Q: The target is a bacterial BolA family transcriptional regulator, with this sequence: MMATPATVAQLIRDAFECESVEVEDLTGTQNHYGVTVVSAAFQGKSAVERHQMVYRALGELMKEEVHALTINPKLP

The starting binder is a nanobody, with this sequence: QVQLVETGGGLVQPGGSLRLSCTASGFTFNVYEMNWVRQAPGKGLEWLSGISVSDGTPYYVDSVKGRFTISRDNAKNTLYLQMNSLQPDDTAVYFCARGLPDSPYPRTYLLYWGQGTQVTVSS

The two are predicted to dock like this:
Amino acid sequence: MMATPATVAQLIRDAFECESVEVEDLTGTQNHYGVTVVSAAFQGKSAVERHQMVYRALGELMKEEVHALTINPKLP
Amino acid sequence: QVQLVETGGGLVQPGGSLRLSCTASGFTFNVYEMNWVRQAPGKGLEWLSGISVSDGTPYYVDSVKGRFTISRDNAKNTLYLQMNSLQPDDTAVYFCARGLPDSPYPRTYLLYWGQGTQVTVSS
């Protein structure tokens, strides 16, 4: 599976309901992404829990193609 | 069951030093990249430092280079962060987090975290 901004966004949307998902290729190399995720699913979750939700969503992509991820998890 | 427990936090004056420890259990410690991440009050998570498995190479965010030193003792299943020249904006909860196993290249896949230890830098 190739890592692209679209693929990263789709995996997150597949894992939990999101009001928005924005993905930026921070280095232009398709392996270092910034993601801003707005979701009511983050209600009552700590920052660590919110990060875990996003890491789990990316799963195997994080083990192979994505080297680093900067996550900004927000409530609506 | 993977468990990470941070200790060594506390109150220090600006310019002071602290050494954090993270004791690991429930997994083969010496095959995993290990990381330190912090959360300042009202802020998100900031990755600070990681240490690779393959050659023990440390990595740091620019804001802590020269002040913080990551190290590990595989015989004791313990990760360390030596923090020098501490300033008020270093005030945060500090977490250790397990990275990927057997990676020739450091990767930030952080599913397993400790509960954190509080560091407060105030006069």

Where do they meet?

A: All structures and outcomes here are computed predictions rather than assay results. Numbering runs sequentially along each chain, without an antibody scheme.

The site is a largely helical surface and an adjoining loop. In the binder's framework, L45 rests against target A47, V48 and H51, F95 against V48, and W113 against V48 and Q52. The binder's CDR3 loop supplies the rest, reaching target Q52, Y55, R56, M62, K63, E64 and H67. Each trial is compared with the parent, meaning the best design so far.

Q: Does T108->L strengthen how the binder holds onto the target?

A: No, predicted binding gets weaker. In the parent, this CDR3 threonine makes a backbone-to-backbone hydrogen bond with target H67. The leucine variant cannot be placed reliably, so its contacts are unknown. A larger, nonpolar side chain may fit poorly beside that target loop.

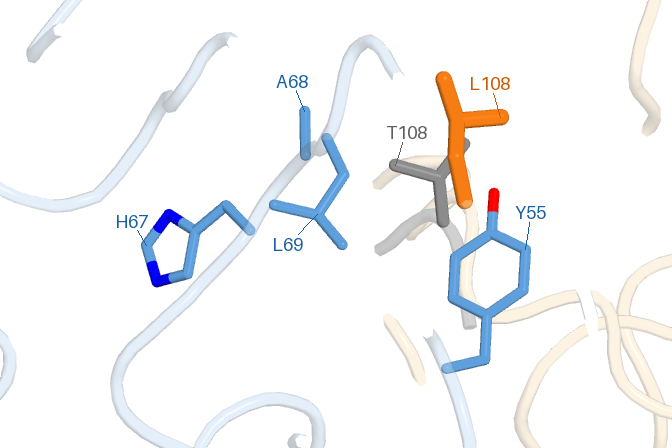
T108->L is shown with the old side chain in gray, the new one in orange, and target Y55, H67, A68 and L69 in blue. Here and below, any dashes link polar atoms that lie close in one sampled model; the text goes by what most predictions agree on, which may be fewer bonds.

Q: Can I order L111->A without worrying about losing binding?

A: No, binding is predicted to drop sharply. L111 in CDR3 lies against target R56, and its backbone hydrogen-bonds to Q52. With alanine, no dependable binding arrangement emerges. Alanine could still offer the backbone bond, so the loss of leucine's packing surface is the likelier cause.

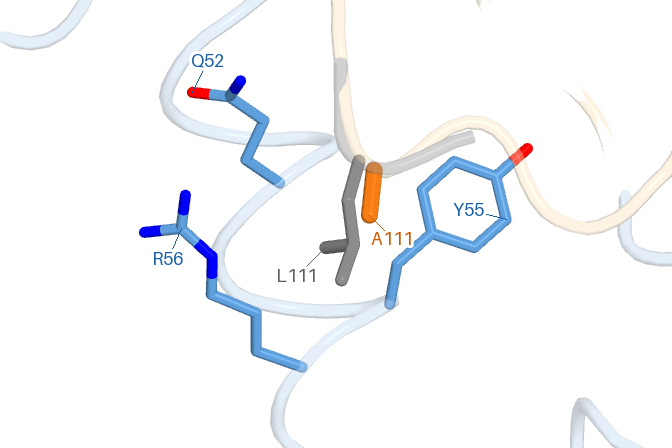
L111->A is shown with target Q52, Y55 and R56.

Q: Following L110->Q, how does the binder compare with the parent?

A: It is predicted to bind far worse. L110 in CDR3 sits against Y55 on a target helix, while the variant's position on the target is uncertain. A polar amide is probably a poor substitute for hydrocarbon next to that aromatic residue.

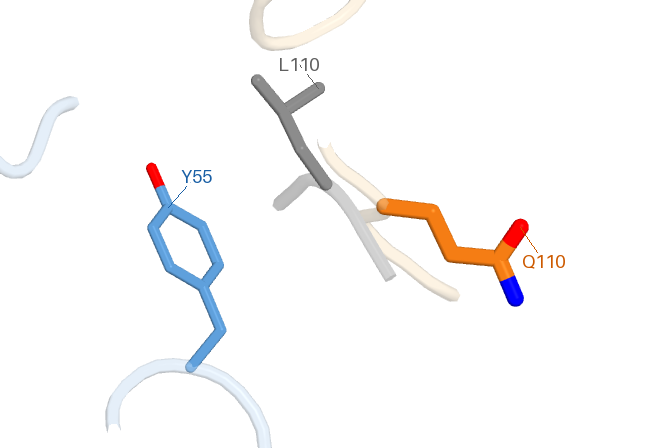
L110->Q is shown with target Y55.

Q: Is binding diminished in the L110->V variant?

A: Yes, greatly, in the prediction. Again the binder cannot be placed with confidence. Valine is hydrophobic but shorter than leucine, which suggests that the contact with target Y55 needs reach as well as a nonpolar surface. The starting design remains the parent.

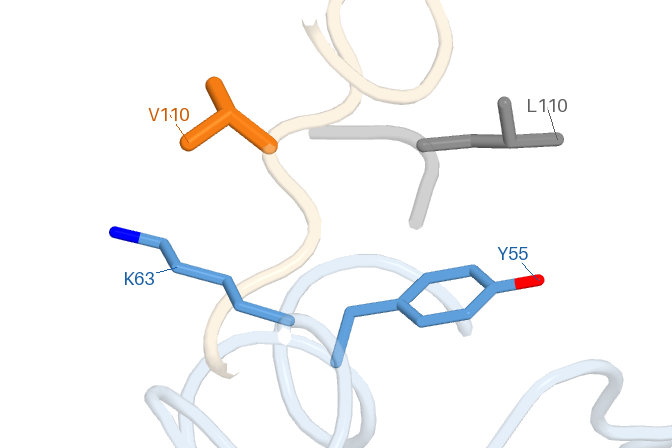
L110->V is overlaid on the parent's pose, with target Y55 and K63.

Q: Is V31->S expected to increase affinity?

A: Yes, an increase is expected, and this variant becomes the parent. Neither residue at this CDR1 position makes lasting contact with the target. Elsewhere, binder T108 loses its backbone hydrogen bond with target H67. The contacts do not explain the gain, though a small polar residue may suit the binder's own loop better.

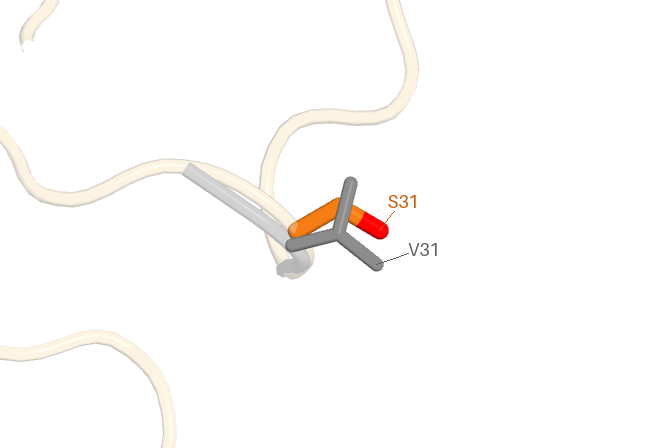
V31->S is shown, with no target residue near enough to draw.

Q: Does E33->A strengthen the binder's hold?

A: Yes, it strengthens predicted binding and is carried forward. Position 33, also in CDR1, has no consistent target contact before or after. However, binder R107 gains a hydrogen bond to T70 on a target strand. Removing a negative charge may indirectly change how CDR3 settles.

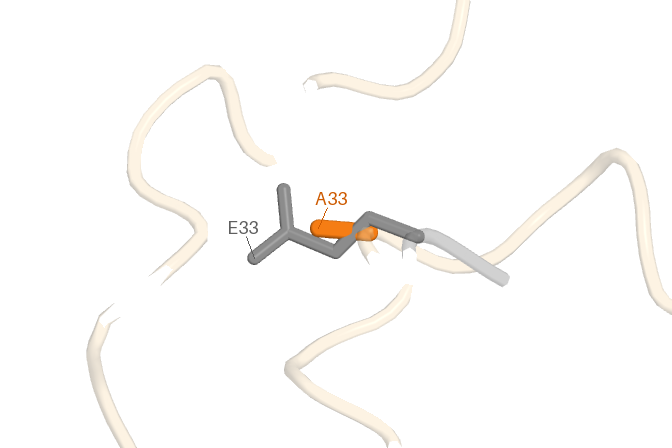
E33->A is shown, with no target residue within drawing range.

Q: Can I order V53->G without risking binding?

A: Yes, binding is expected to improve greatly, and the mutation joins the parent. Neither valine nor glycine at this CDR2 position steadily touches the target. The change appears at binder Y109, which leaves target Y55, packs against L58 and hydrogen-bonds to the backbones of G59 and K63. Glycine's small size or backbone freedom may let the loops rearrange, although that link is an inference.

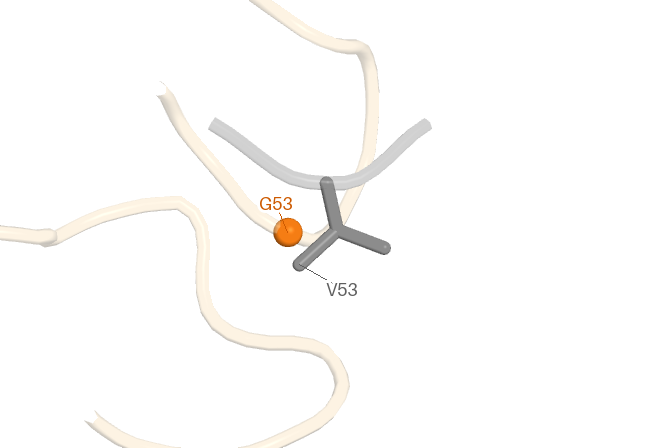
V53->G is shown, with no target residue close enough to appear.

Q: Following Y105->N, how does binding compare with the parent's?

A: It is computed to be much weaker. Y105 in CDR3 leans on target H67, which asparagine only grazes. Binder Y109 also returns to target Y55, giving up L58 and its hydrogen bonds to G59 and K63. The broad aromatic ring at 105 probably both covers the histidine and helps seat the loop.

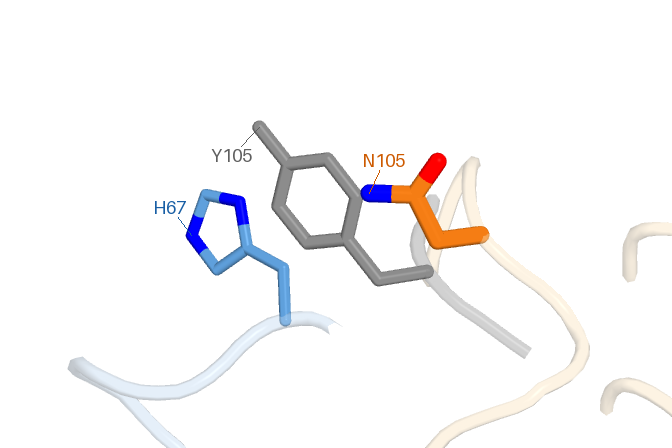
Y105->N is shown with target H67.

Q: Is binding diminished in the R107->G variant?

A: Yes, modelled binding is greatly diminished. In the current parent, R107 in CDR3 runs along the target strand, packing against A68, pairing its backbone with L69 and hydrogen-bonding to T70. Glycine keeps only the backbone bond. Binder Y105 and T108 also lose their packing against target H67, and new CDR3 contacts with Y55 and Q52 apparently do not compensate. Backbone pairing alone seems insufficient here.

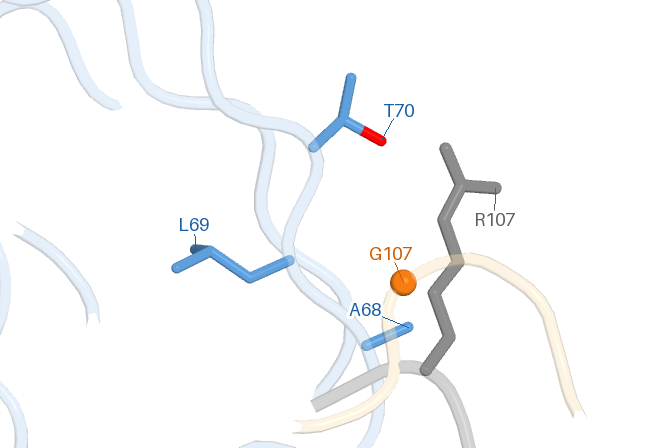
R107->G is shown with target A68, L69 and T70.

Q: Is L110->I expected to increase affinity?

A: No, little change is expected, and the parent keeps leucine. Isoleucine preserves the contact with target Y55, while neighbouring binder L111 trades packing against R56 for Q52. Isoleucine matches leucine in size and hydrophobicity, which may be why it is tolerated where valine and glutamine, tested in the starting design, are not.

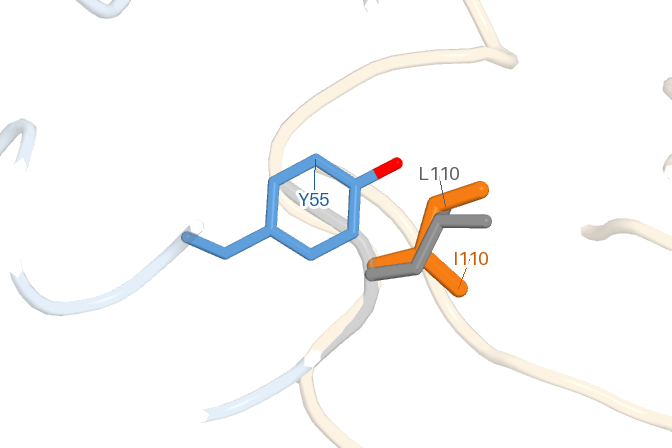
L110->I is shown with target Y55.

Q: Does L100->W strengthen the hold on the target?

A: No, predicted binding gets much weaker. Both side chains at this CDR3 position touch target K63, but the surrounding contacts shift. Binder R107 loses target A68 and its backbone pairing with L69, while binder T108 loses a hydrogen bond to the V66 backbone and picks up M62. The bulky indole may push the loop away from the strand.

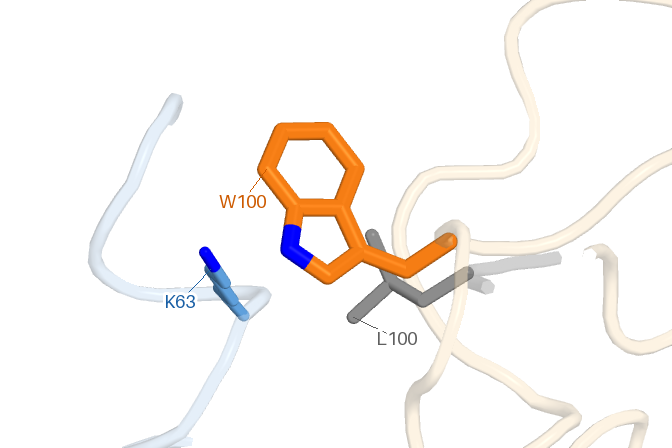
L100->W is shown with target K63.

Q: Can I order Y109->W without worrying about losing binding?

A: No, a large drop is predicted. Y109 in CDR3 nestles among target L58, G59, M62 and K63. Tryptophan keeps only the packing against G59 and K63, and loses the hydrogen bonds to their backbones. Its fused rings are probably the wrong shape to settle against the hydrophobic L58 and M62.

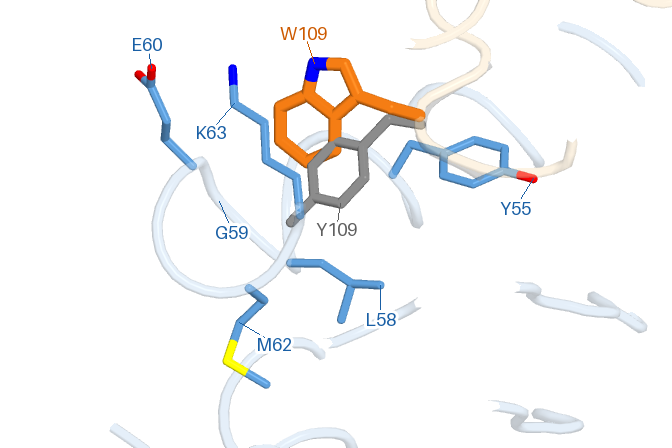
Y109->W is shown with target Y55, L58, G59, E60, M62 and K63.

Q: Following Y109->F, how does the binder compare with the parent?

A: It is predicted to bind comparably, and tyrosine stays. Phenylalanine retains the packing against target L58, G59, M62 and K63, but has no hydroxyl and loses the hydrogen bonds. This suggests that the fit of the ring matters more than those bonds do.

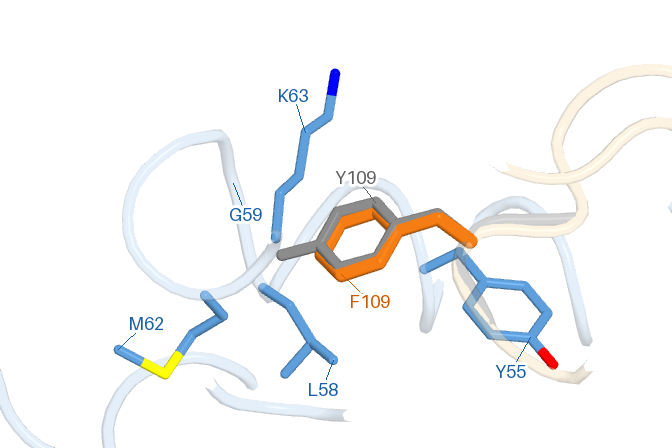
Y109->F is shown with target Y55, L58, G59, M62 and K63.

Q: Is binding diminished in the R107->E variant?

A: Yes, the predicted loss is large. Glutamate only brushes target Y55 and A68, and the hydrogen bonds with L69 and T70 disappear. Binder Y109 also slips from target L58 to Y55. Charge reversal may contribute, but neutral glycine fares badly too, so the shared cause is probably the loss of arginine's long, hydrogen-donating side chain.

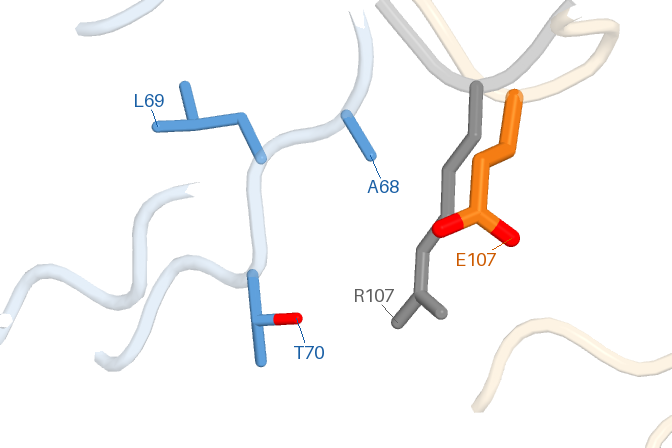
R107->E is shown with target A68, L69 and T70.

Q: Is L111->I expected to increase affinity?

A: No, a decrease is expected. Isoleucine keeps the backbone hydrogen bond to target Q52 and the packing against Y55 and R56, so the local contacts do not explain it. Binder Y109, however, loses target L58 and its bonds to G59 and K63. Branching nearer the backbone may nudge the loop enough to unseat that ring.

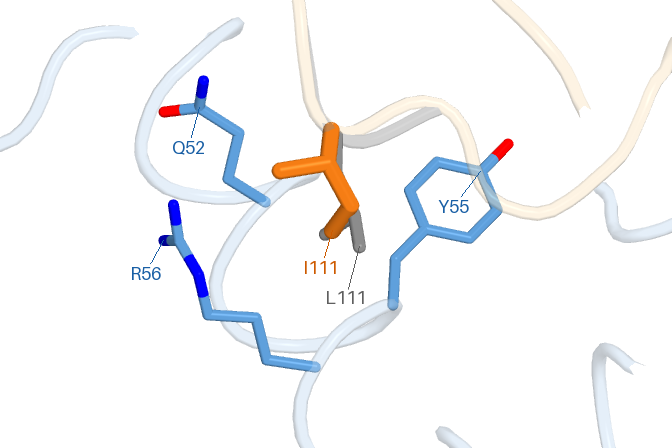
L111->I is shown with target Q52, Y55 and R56.

Q: Does L110->F strengthen the binder's hold?

A: No, modelled binding gets far weaker. Phenylalanine still meets target Y55, but binder R107 leaves A68, L69 and T70 and bonds instead to the backbones of target K63 and E64. Binder Y105 gains a hydrogen bond to target H67. The larger ring seems to displace CDR3 from the strand, at a cost the new bonds do not repay.

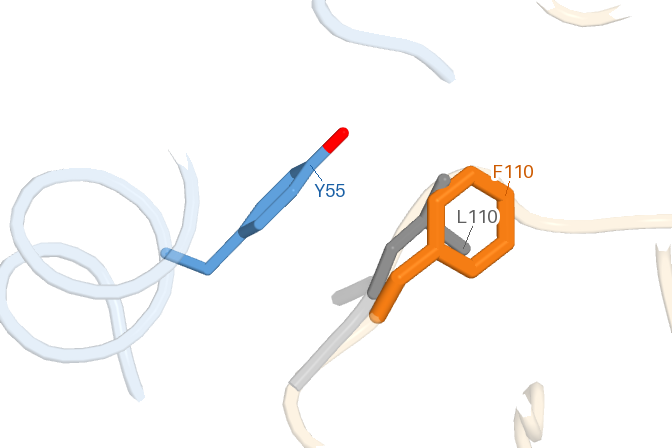
L110->F is shown with target Y55.

Q: Which design is best overall?

A: It is V31->S/E33->A/V53->G, which is predicted to bind far better than the start and has a confidently modelled interface. Its sequence is: QVQLVETGGGLVQPGGSLRLSCTASGFTFNSYAMNWVRQAPGKGLEWLSGISGSDGTPYYVDSVKGRFTISRDNAKNTLYLQMNSLQPDDTAVYFCARGLPDSPYPRTYLLYWGQGTQVTVSS

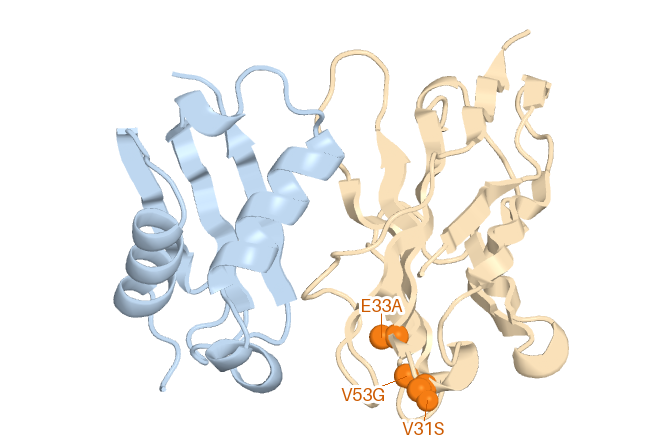
The final complex has the target in pale blue, the binder in pale orange, and the side chains that differ from the start as orange spheres.

Q: What does this target want from a binder?

A: The predictions favor a hydrophobic framework patch, L45, F95 and W113, around target V48, although no trial varies it. Alongside it, they favor a CDR3 that spans the helical surface and the strand.

On the helical side, that means leucine at binder 100 against target K63, tyrosine or phenylalanine at 109 against L58 and M62, leucine or isoleucine at 110 against Y55, and leucine at 111 against Y55 and R56. Toward the strand, it means tyrosine at binder 105 and threonine at 108 beside target H67, and arginine at 107 along A68, L69 and T70.

Away from the interface, the predictions favor small residues: serine at binder 31, alanine at 33 and glycine at 53. They disfavor shortening the CDR3 contact residues, putting leucine at 108, making 110 polar, or placing larger aromatics at 100, 109 or 110. A mutation can keep its own contact and still cost contacts elsewhere along the loop.